# Replacements in a nanobody designed against an ACT domain-containing protein

The target is an ACT domain-containing protein from an unclassified Chloroflexota bacterium: MEQTKEFALTLEDRPGTLAKLTDAIAKAGINIEGYCAVPGKDGKGTFRVVTSDPATTKKALESAGFKVQEERDVAVIDADDRPGFLAQILRRLADNELNVGPTYSITQNRIAIGADDFSKLRETLQEVTPTARRK

The starting binder is a nanobody (VHH): QVQLQESGGGLVQAGGSLRLSCVASGRTSGLYRMVWFRQAPGKERKFVAAINGNRPYYAESVKGRFTISRDNAKNTVHLQMNSLKPEDTAVYYCHSPERRRFREYWGKGTQVTVSS

Co-folded model of the target and the binder:
Amino acid sequence: MEQTKEFALTLEDRPGTLAKLTDAIAKAGINIEGYCAVPGKDGKGTFRVVTSDPATTKKALESAGFKVQEERDVAVIDADDRPGFLAQILRRLADNELNVGPTYSITQNRIAIGADDFSKLRETLQEVTPTARRK
Amino acid sequence: QVQLQESGGGLVQAGGSLRLSCVASGRTSGLYRMVWFRQAPGKERKFVAAINGNRPYYAESVKGRFTISRDNAKNTVHLQMNSLKPEDTAVYYCHSPERRRFREYWGKGTQVTVSS
């Protein structure tokens, strides 16, 4: 289990906005590892992104005129491509009373997971990852 | 654990050249991407150039004037800065992200001053 930063941005919901944002990241040689874009209200939407180089990403976005609204720690786990893998993980998190935030697949068969209590999230995930110690 | 050390900064006249170096030491296996940033007085750090493996990337403001390169045998990345301008005056920092562990390494910086 690893951890990284997720950046969240509120963007104008119009043609070209995401292309400009992702171009800024690409021009700095950064891989986007995962993202989600959700339309919102009043012509705006939310874009969340995890990249291979968080420090450069933040500065590239700011230099391109974007405002990073939120930075969050997220856990990164290896996924097992089998039925029920995600359900098993999410049940363990629920049994530990963790409120899961935005969660999505990322590159190289991994999953990014956020929660309200990151320390407890890390501890719980270390128990259920393929390489974690078992009781 | 990785340590980054920059060198090669100094005072140079406009139109001149400098060559910066960044030496990586410690557990350097797996460092794929090396990045140069710069920070002018009173300003935020800004991206200058990066090298992923052997593939370079440049900020528009330095494209054609700066060249990033690496010597993997010495764990060293170079920034050749030609046709320097006063606006290139800054502290230059070396940075490397460790993708697998998502760790960020930074050097202490080296001062570049370009006089007109």
């Amino acid at each position: 289990m690893e951890q990284t930063k997720e950046f969240a941005l509120t963007l104008e919901d119009r043609p070209g906005t995401l292309a400009k944002l992702t171009d800024a990241i690409a021009k700095a040689g950064i891989n986007i590892e995962g993202y989600c874009a959700v339309p919102g209200k009043d012509g705006k939407g939310t874009f969340r992104v995890v990249t291979s180089d968080p420090a450069t990403t933040k500065k590239a976005l700011e230099s391109a005129g974007f405002k990073v609204q939120e930075e969050r720690d997220v856990a990164v786990i290896d996924a097992d491509d089998r039925p029920g893998f995600l359900a098993q993980i999410l049940r363990r998190l629920a049994d530990n009373e963790l409120n899961v935030g935005p969660t999505y697949s990322i590159t190289q068969n991994r999953i990014a997971i956020g929660a309200d209590d990151f320390s407890k999230l890390r501890e719980t995930l270390q128990e259920v990852t393929p390489t974690a110690r078992r009781k | 654990q990785v340590q980054l050390q920059e060198s090669g900064g100094g005072l140079v006249q406009a139109g001149g050249s400098l060559r910066l170096s960044c030496v990586a030491s410690g557990r350097t296996s797996g460092l794929y991407r090396m990045v140069w940033f710069r920070q002018a007085p009173g300003k935020e750090r800004k991206f200058v150039a990066a090298i992923n493996g052997n593939r370079p990337y440049y900020a528009e403001s330095v494209k054609g004037r700066f060249t990033i390169s690496r010597d993997n045998a010495k764990n060293t990345v170079h920034l050749q800065m030609n046709s320097l301008k006063p606006e290139d005056t800054a502290v230059y920092y070396c940075h490397s992200p460790e993708r697998r562990r998502f760790r960020e390494y930074w050097g202490k910086g080296t001062q570049v001053t370009v006089s007109s």

The site on the target comprises helical residues A26 to A28, P54 to T56, K59 and E62; strand residues E2 to T4, E33, T51, V76, I106 and R110; and loop residues G29, I30, S52, D53 and Q108. The binder meets it with all three complementarity-determining regions (CDRs) and part of its framework. Numbering runs sequentially along each chain and follows no antibody scheme.

All structures and binding changes here come from a computational model of the interface, not from measurement. Each variant is made from, and compared with, the best design so far, called the template.

## R33->Y

The replacement R33->Y, in CDR1, greatly weakens the predicted interaction. The binder's R33 hydrogen-bonds to the backbone of target A28 and G29, and lies against target D53 in a salt bridge. With tyrosine, no reliable binding arrangement emerges. A neutral ring presumably cannot substitute for a charged group that serves both backbone and carboxylate.

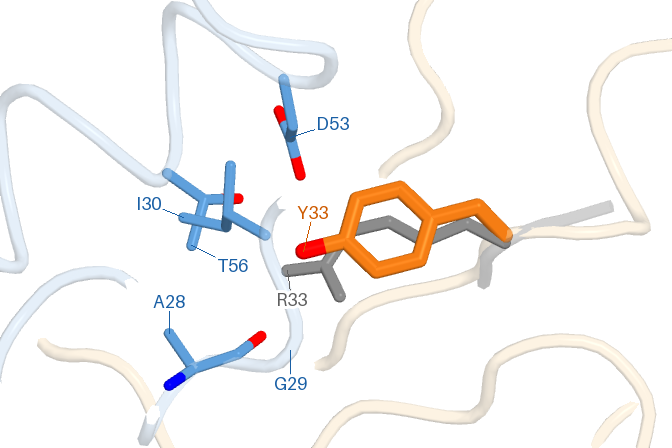
R33->Y overlaid on the template's pose near target A28, G29 and D53, with the old side chain gray, the new one orange and target residues blue. Only one of the repeated predictions is pictured each time, with dashes for its possible hydrogen bonds; some don't hold up in repeat predictions, and the text doesn't count them.

## H95->T

With H95->T, in CDR3, the binder likely ranks far below the template. The histidine donates a hydrogen bond to target D53, and without it the complex cannot be placed with confidence. Threonine can also donate, but its hydroxyl sits close to the main chain and may not reach the aspartate.

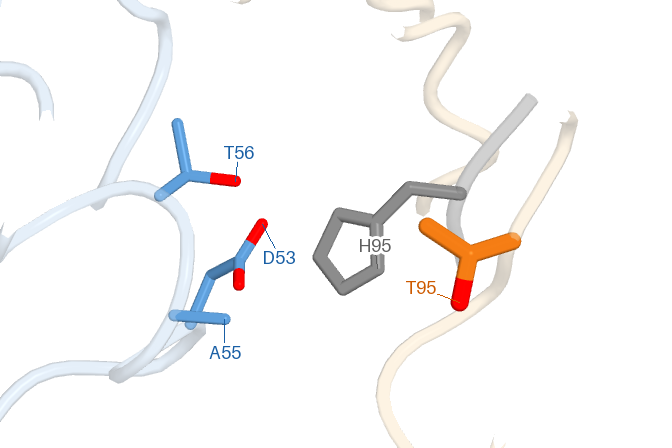
H95->T beside target D53, A55 and T56.

## Y57->N

The computed verdict on Y57->N, in CDR2, is strongly destabilizing for binding. The tyrosine rests on target A28 and G29, where a helix gives way to a loop, whereas the asparagine variant has no dependable pose. Alanine and glycine offer a shallow surface that a small polar amide probably covers poorly.

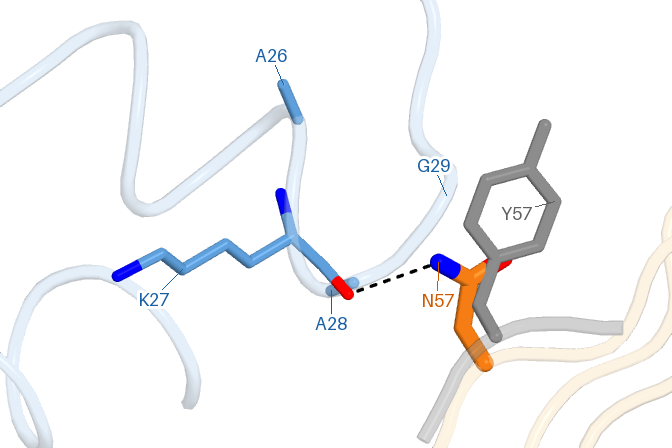
Y57->N beside target A26 to G29.

## P97->Y

The replacement P97->Y, in CDR3, weakens predicted binding. Proline packs against target D53, and tyrosine extends that contact to S52 and P54. Elsewhere, binder F102 gains contact with target K5, but binder H95 loses its hydrogen bond to D53. The added packing apparently does not repay the lost bond, or perhaps the loss of proline's rigidity.

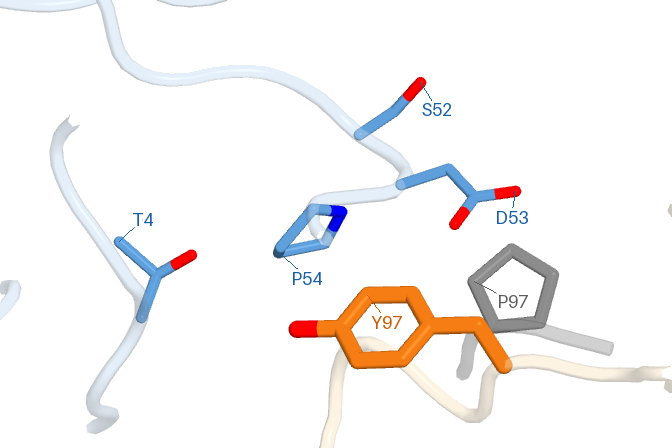
P97->Y beside target T4, S52, D53 and P54.

## R33->H

With R33->H, the binder is expected to fall far below the template. Arginine's bonds to target A28, G29 and D53 give way to an uncertain binding mode. Histidine can donate hydrogen bonds, but it is shorter and mostly uncharged at neutral pH, so it is unlikely to span the same partners.

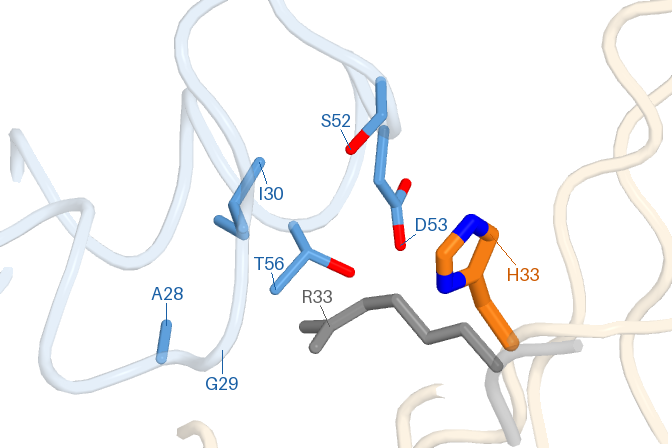
R33->H beside target A28, G29, S52 and D53.

## G30->S

The model finds G30->S, in CDR1, stabilizing for binding, and this variant becomes the template. Neither glycine nor serine keeps a steady contact with the target, although binder R100, in CDR3, gains a hydrogen bond to target Q108. Serine allows fewer backbone conformations and may steady CDR1, but the contacts do not show how the effect reaches CDR3.

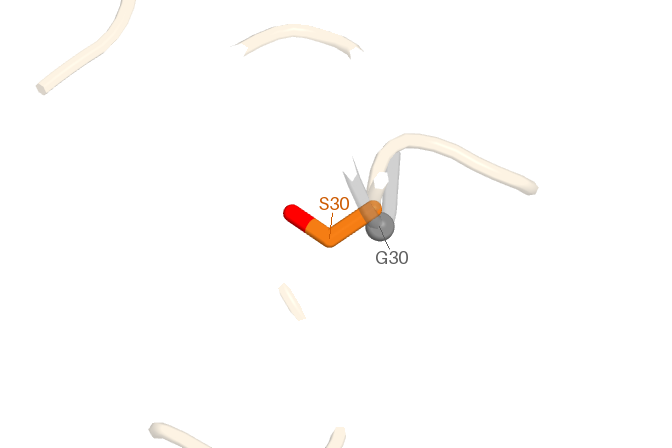
G30->S, with no target residue near enough to be drawn.

## R100->Y

The replacement R100->Y, in CDR3, sharply weakens the modelled interaction. In the template, this arginine forms a salt bridge with target D78 and a hydrogen bond with Q108, despite lying near the positive R110. The tyrosine variant yields no trustworthy pose. Removing the charge should ease repulsion, but losing arginine's polar contacts, or accommodating a rigid ring, seems to cost more.

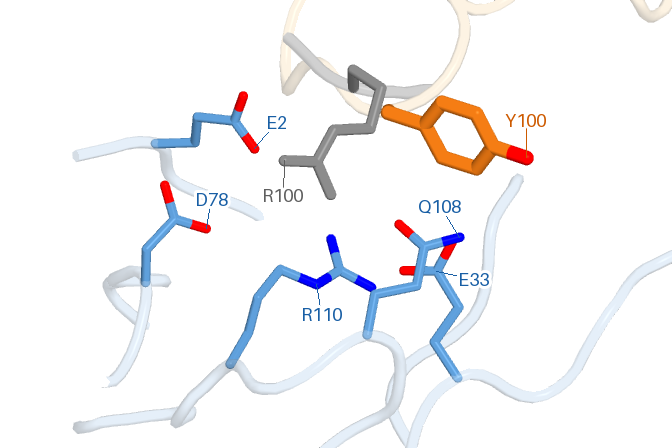
R100->Y overlaid on the template's pose near target D78, Q108 and R110.

## N52->K

With N52->K, in CDR2, the binder likely ranks well below the template, by a large margin. Asparagine hydrogen-bonds to the backbone of target G29; with lysine, the model settles on no convincing complex. A backbone partner demands a particular distance and direction, which a long, flexible, charged side chain may be unable to meet.

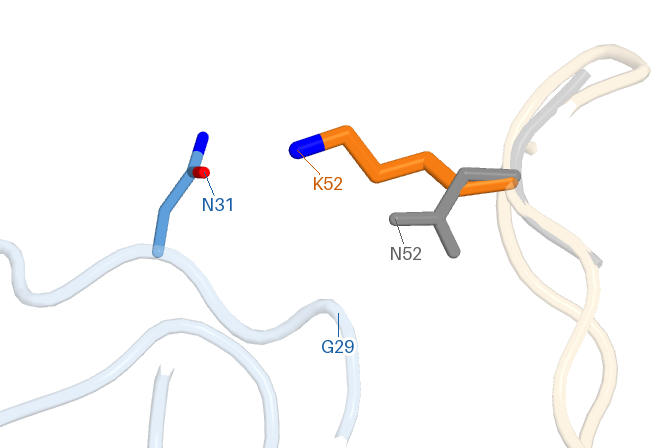
N52->K beside target G29 and N31.

## E98->D

The prediction for E98->D, in CDR3, is destabilizing for binding. Neither acid touches the target consistently, yet binder R100 loses its hydrogen bond to target Q108. Shortening the side chain by a methylene group may shift the loop that presents R100. Even a replacement that preserves charge can thus affect a neighbor's contact.

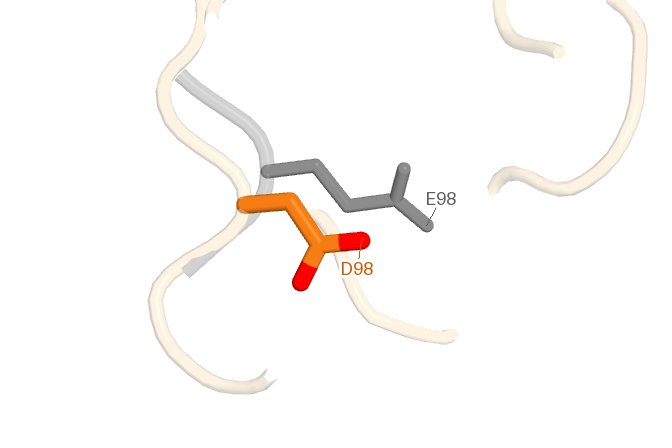
E98->D, with no target residue within drawing range.

## R33->N

The replacement R33->N greatly reduces predicted binding. The arginine links the backbone of target A28 and G29 to the side chain of D53, and with asparagine the binder's placement becomes unreliable. As with tyrosine and histidine, the ability to form hydrogen bonds appears insufficient without arginine's reach and charge.

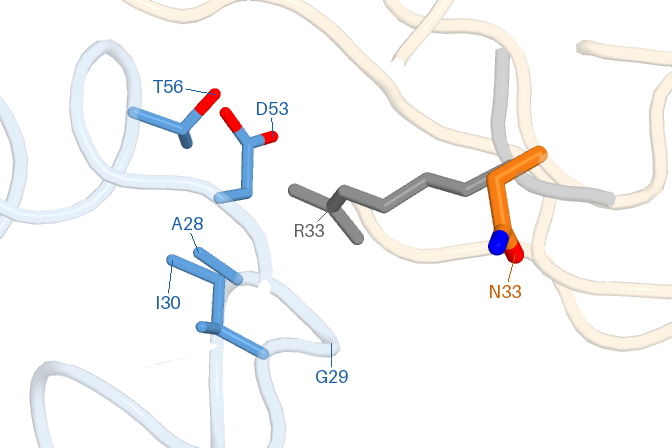
R33->N overlaid on the template's pose near target A28, G29 and D53.

## Y57->L

With Y57->L, the binder is expected to rank below the template. Leucine keeps contact with target A28 but not G29. Binder F47 also loses A28, and binder F102 loses Q3. New contacts do not compensate: binder R99 and F102 pack against target E33, and the backbone of binder R100 hydrogen-bonds to target R110. A branched hydrophobic group seems to cover this patch better than asparagine, but less well than a flat ring.

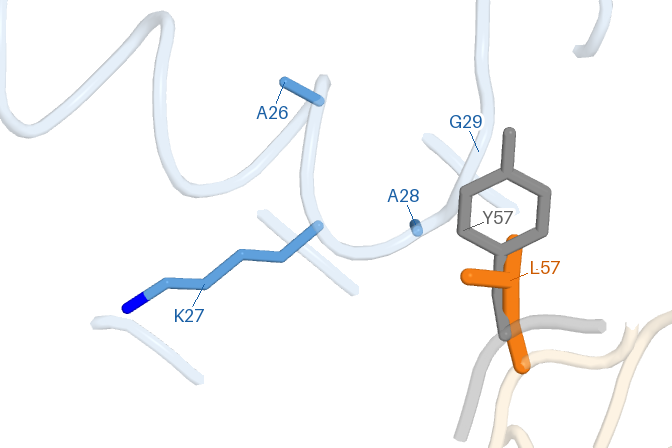
Y57->L beside target A26 to G29.

## F102->Y

The computed effect of F102->Y, in CDR3, is stabilizing for binding, and the variant becomes the template. Phenylalanine packs against target Q3, T4 and V76. Tyrosine retains these contacts, extends to E2 and E33, and hydrogen-bonds to E33 and R110. Its hydroxyl can both donate and accept, which suits neighboring acidic and basic partners. That gain evidently outweighs the loss of binder R100's salt bridge with target D78 and the approach of binder E104 to the similarly charged target D53.

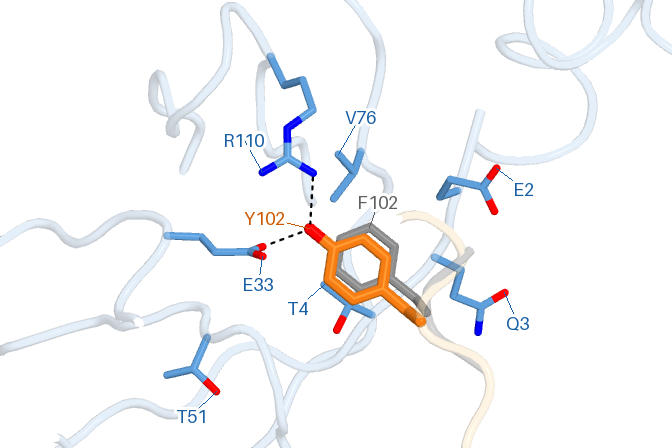
F102->Y among target E2, Q3, T4, E33, V76 and R110.

## Y57->Q

The replacement Y57->Q severely weakens the predicted interaction. Without the ring lying over target A28 and G29, no well-defined pose is found. Glutamine is longer than asparagine but fares similarly, suggesting that extra reach cannot make an amide serve as a broad nonpolar face.

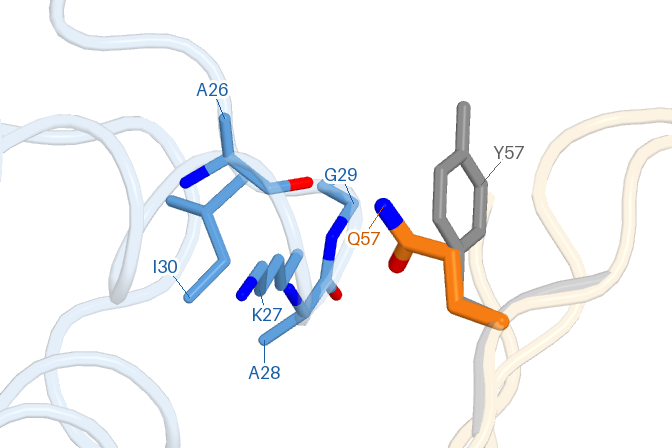
Y57->Q overlaid on the template's pose near target A26 to I30.

## Y57->F

With Y57->F, the binder likely ranks alongside the template, which is retained. Phenylalanine covers target A28 and G29 just as tyrosine does. Together with the leucine and amide variants, this implies that the ring does the work. The hydroxyl that helps at binder position 102 appears dispensable here.

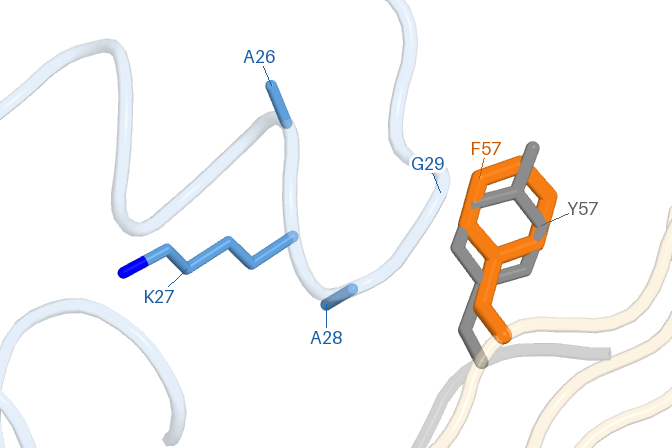
Y57->F beside target A26 to G29.

## R33->L

The model judges R33->L strongly destabilizing for binding. Leucine has no side-chain donor for the backbone of target A28 and G29 and no charge for D53, and the variant lacks a credible pose. Hydrophobic bulk serves no better than the aromatic and polar alternatives, consistent with a need for arginine's long, positively charged side chain.

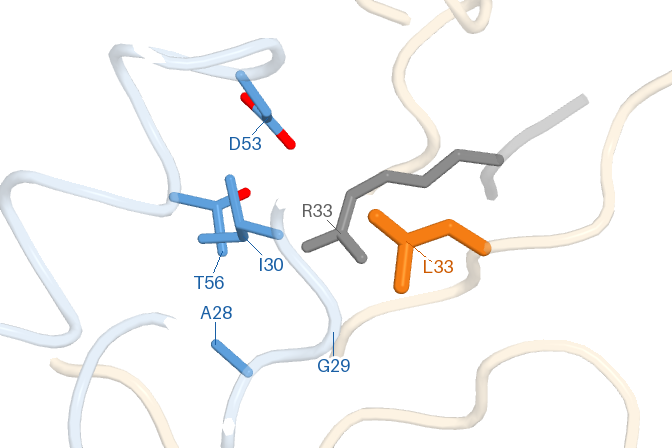
R33->L beside target A28, G29, D53 and T56.

## A50->S

The replacement A50->S, in CDR2, greatly weakens modelled binding. Alanine only grazes target A28, whereas serine hydrogen-bonds to its backbone. Binder E104 also no longer sits close to the like charge of target D53. Both changes look favorable, so the contacts do not explain the result. One possibility is that burying a hydroxyl here costs more than its hydrogen bond returns.

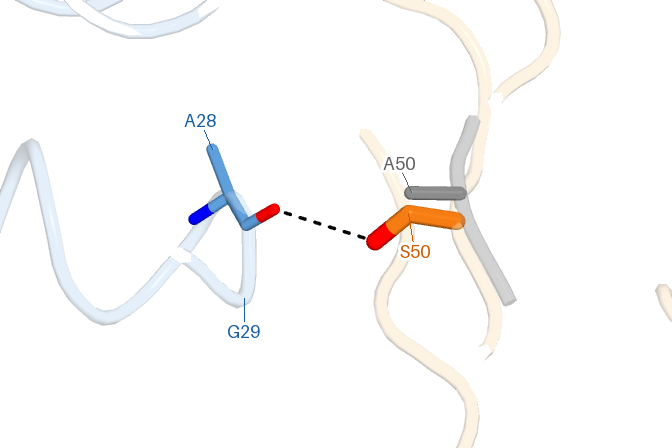
A50->S beside target A28 and G29.

## R101->T

With R101->T, in CDR3, the binder is predicted to rank above the template, and the replacement is kept. Both residues pack against target E2, so the contact itself offers no explanation. Arginine forms no salt bridge with this glutamate, and a compact threonine may supply the same packing with less flexibility to lose on binding.

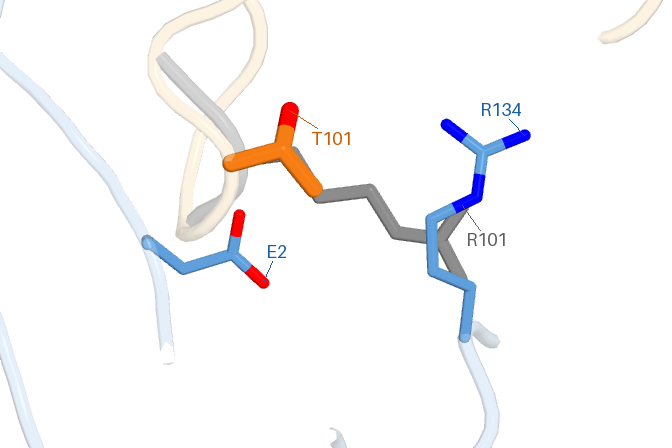
R101->T beside target E2 and R134.

## The resulting design

The best design carries G30->S, R101->T and F102->Y. It has a confidently modelled interface and is predicted to bind far better than the starting nanobody.

Its sequence is: QVQLQESGGGLVQAGGSLRLSCVASGRTSSLYRMVWFRQAPGKERKFVAAINGNRPYYAESVKGRFTISRDNAKNTVHLQMNSLKPEDTAVYYCHSPERRTYREYWGKGTQVTVSS

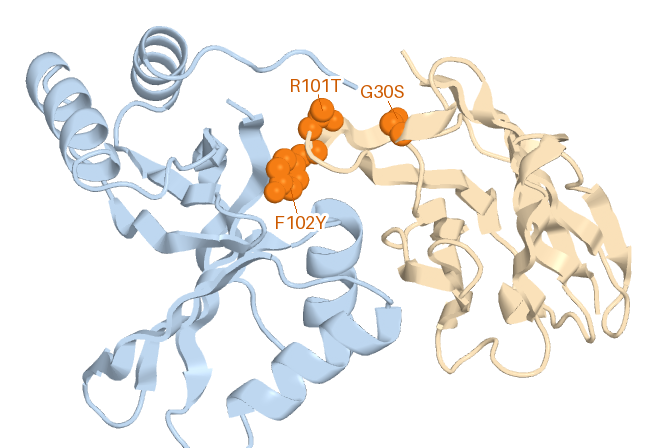
The whole final complex, with the target pale blue, the binder pale orange and side chains that differ from the start shown as orange spheres.

## What the target wants from a binder

The predictions favor precise polar contacts around target A28, G29 and D53. Binder R33 joins that backbone to the aspartate, and none of its tested replacements is tolerated. Binder H95 and N52 supply closely placed hydrogen bonds, P97 fits compactly against D53, and position 57 needs an aromatic ring, either tyrosine or phenylalanine.

On the target's strands, the predictions favor tyrosine at binder position 102, combining packing with hydrogen bonds to E33 and R110. Threonine is preferred to arginine at 101, and serine to glycine at 30. The framework completes the modelled interface: binder F37 and F47 lie against target T56 and, respectively, K59 and A28, while binder E44 pairs with K59. These framework positions remain untested.

Replacements to avoid, by the same predictions, include amides or leucine at binder position 57, lysine at 52, threonine at 95, tyrosine at 97 or 100, aspartate at 98 and serine at 50. An added contact is not sufficient by itself; it is most promising when it preserves the arrangement around target A28, G29 and D53.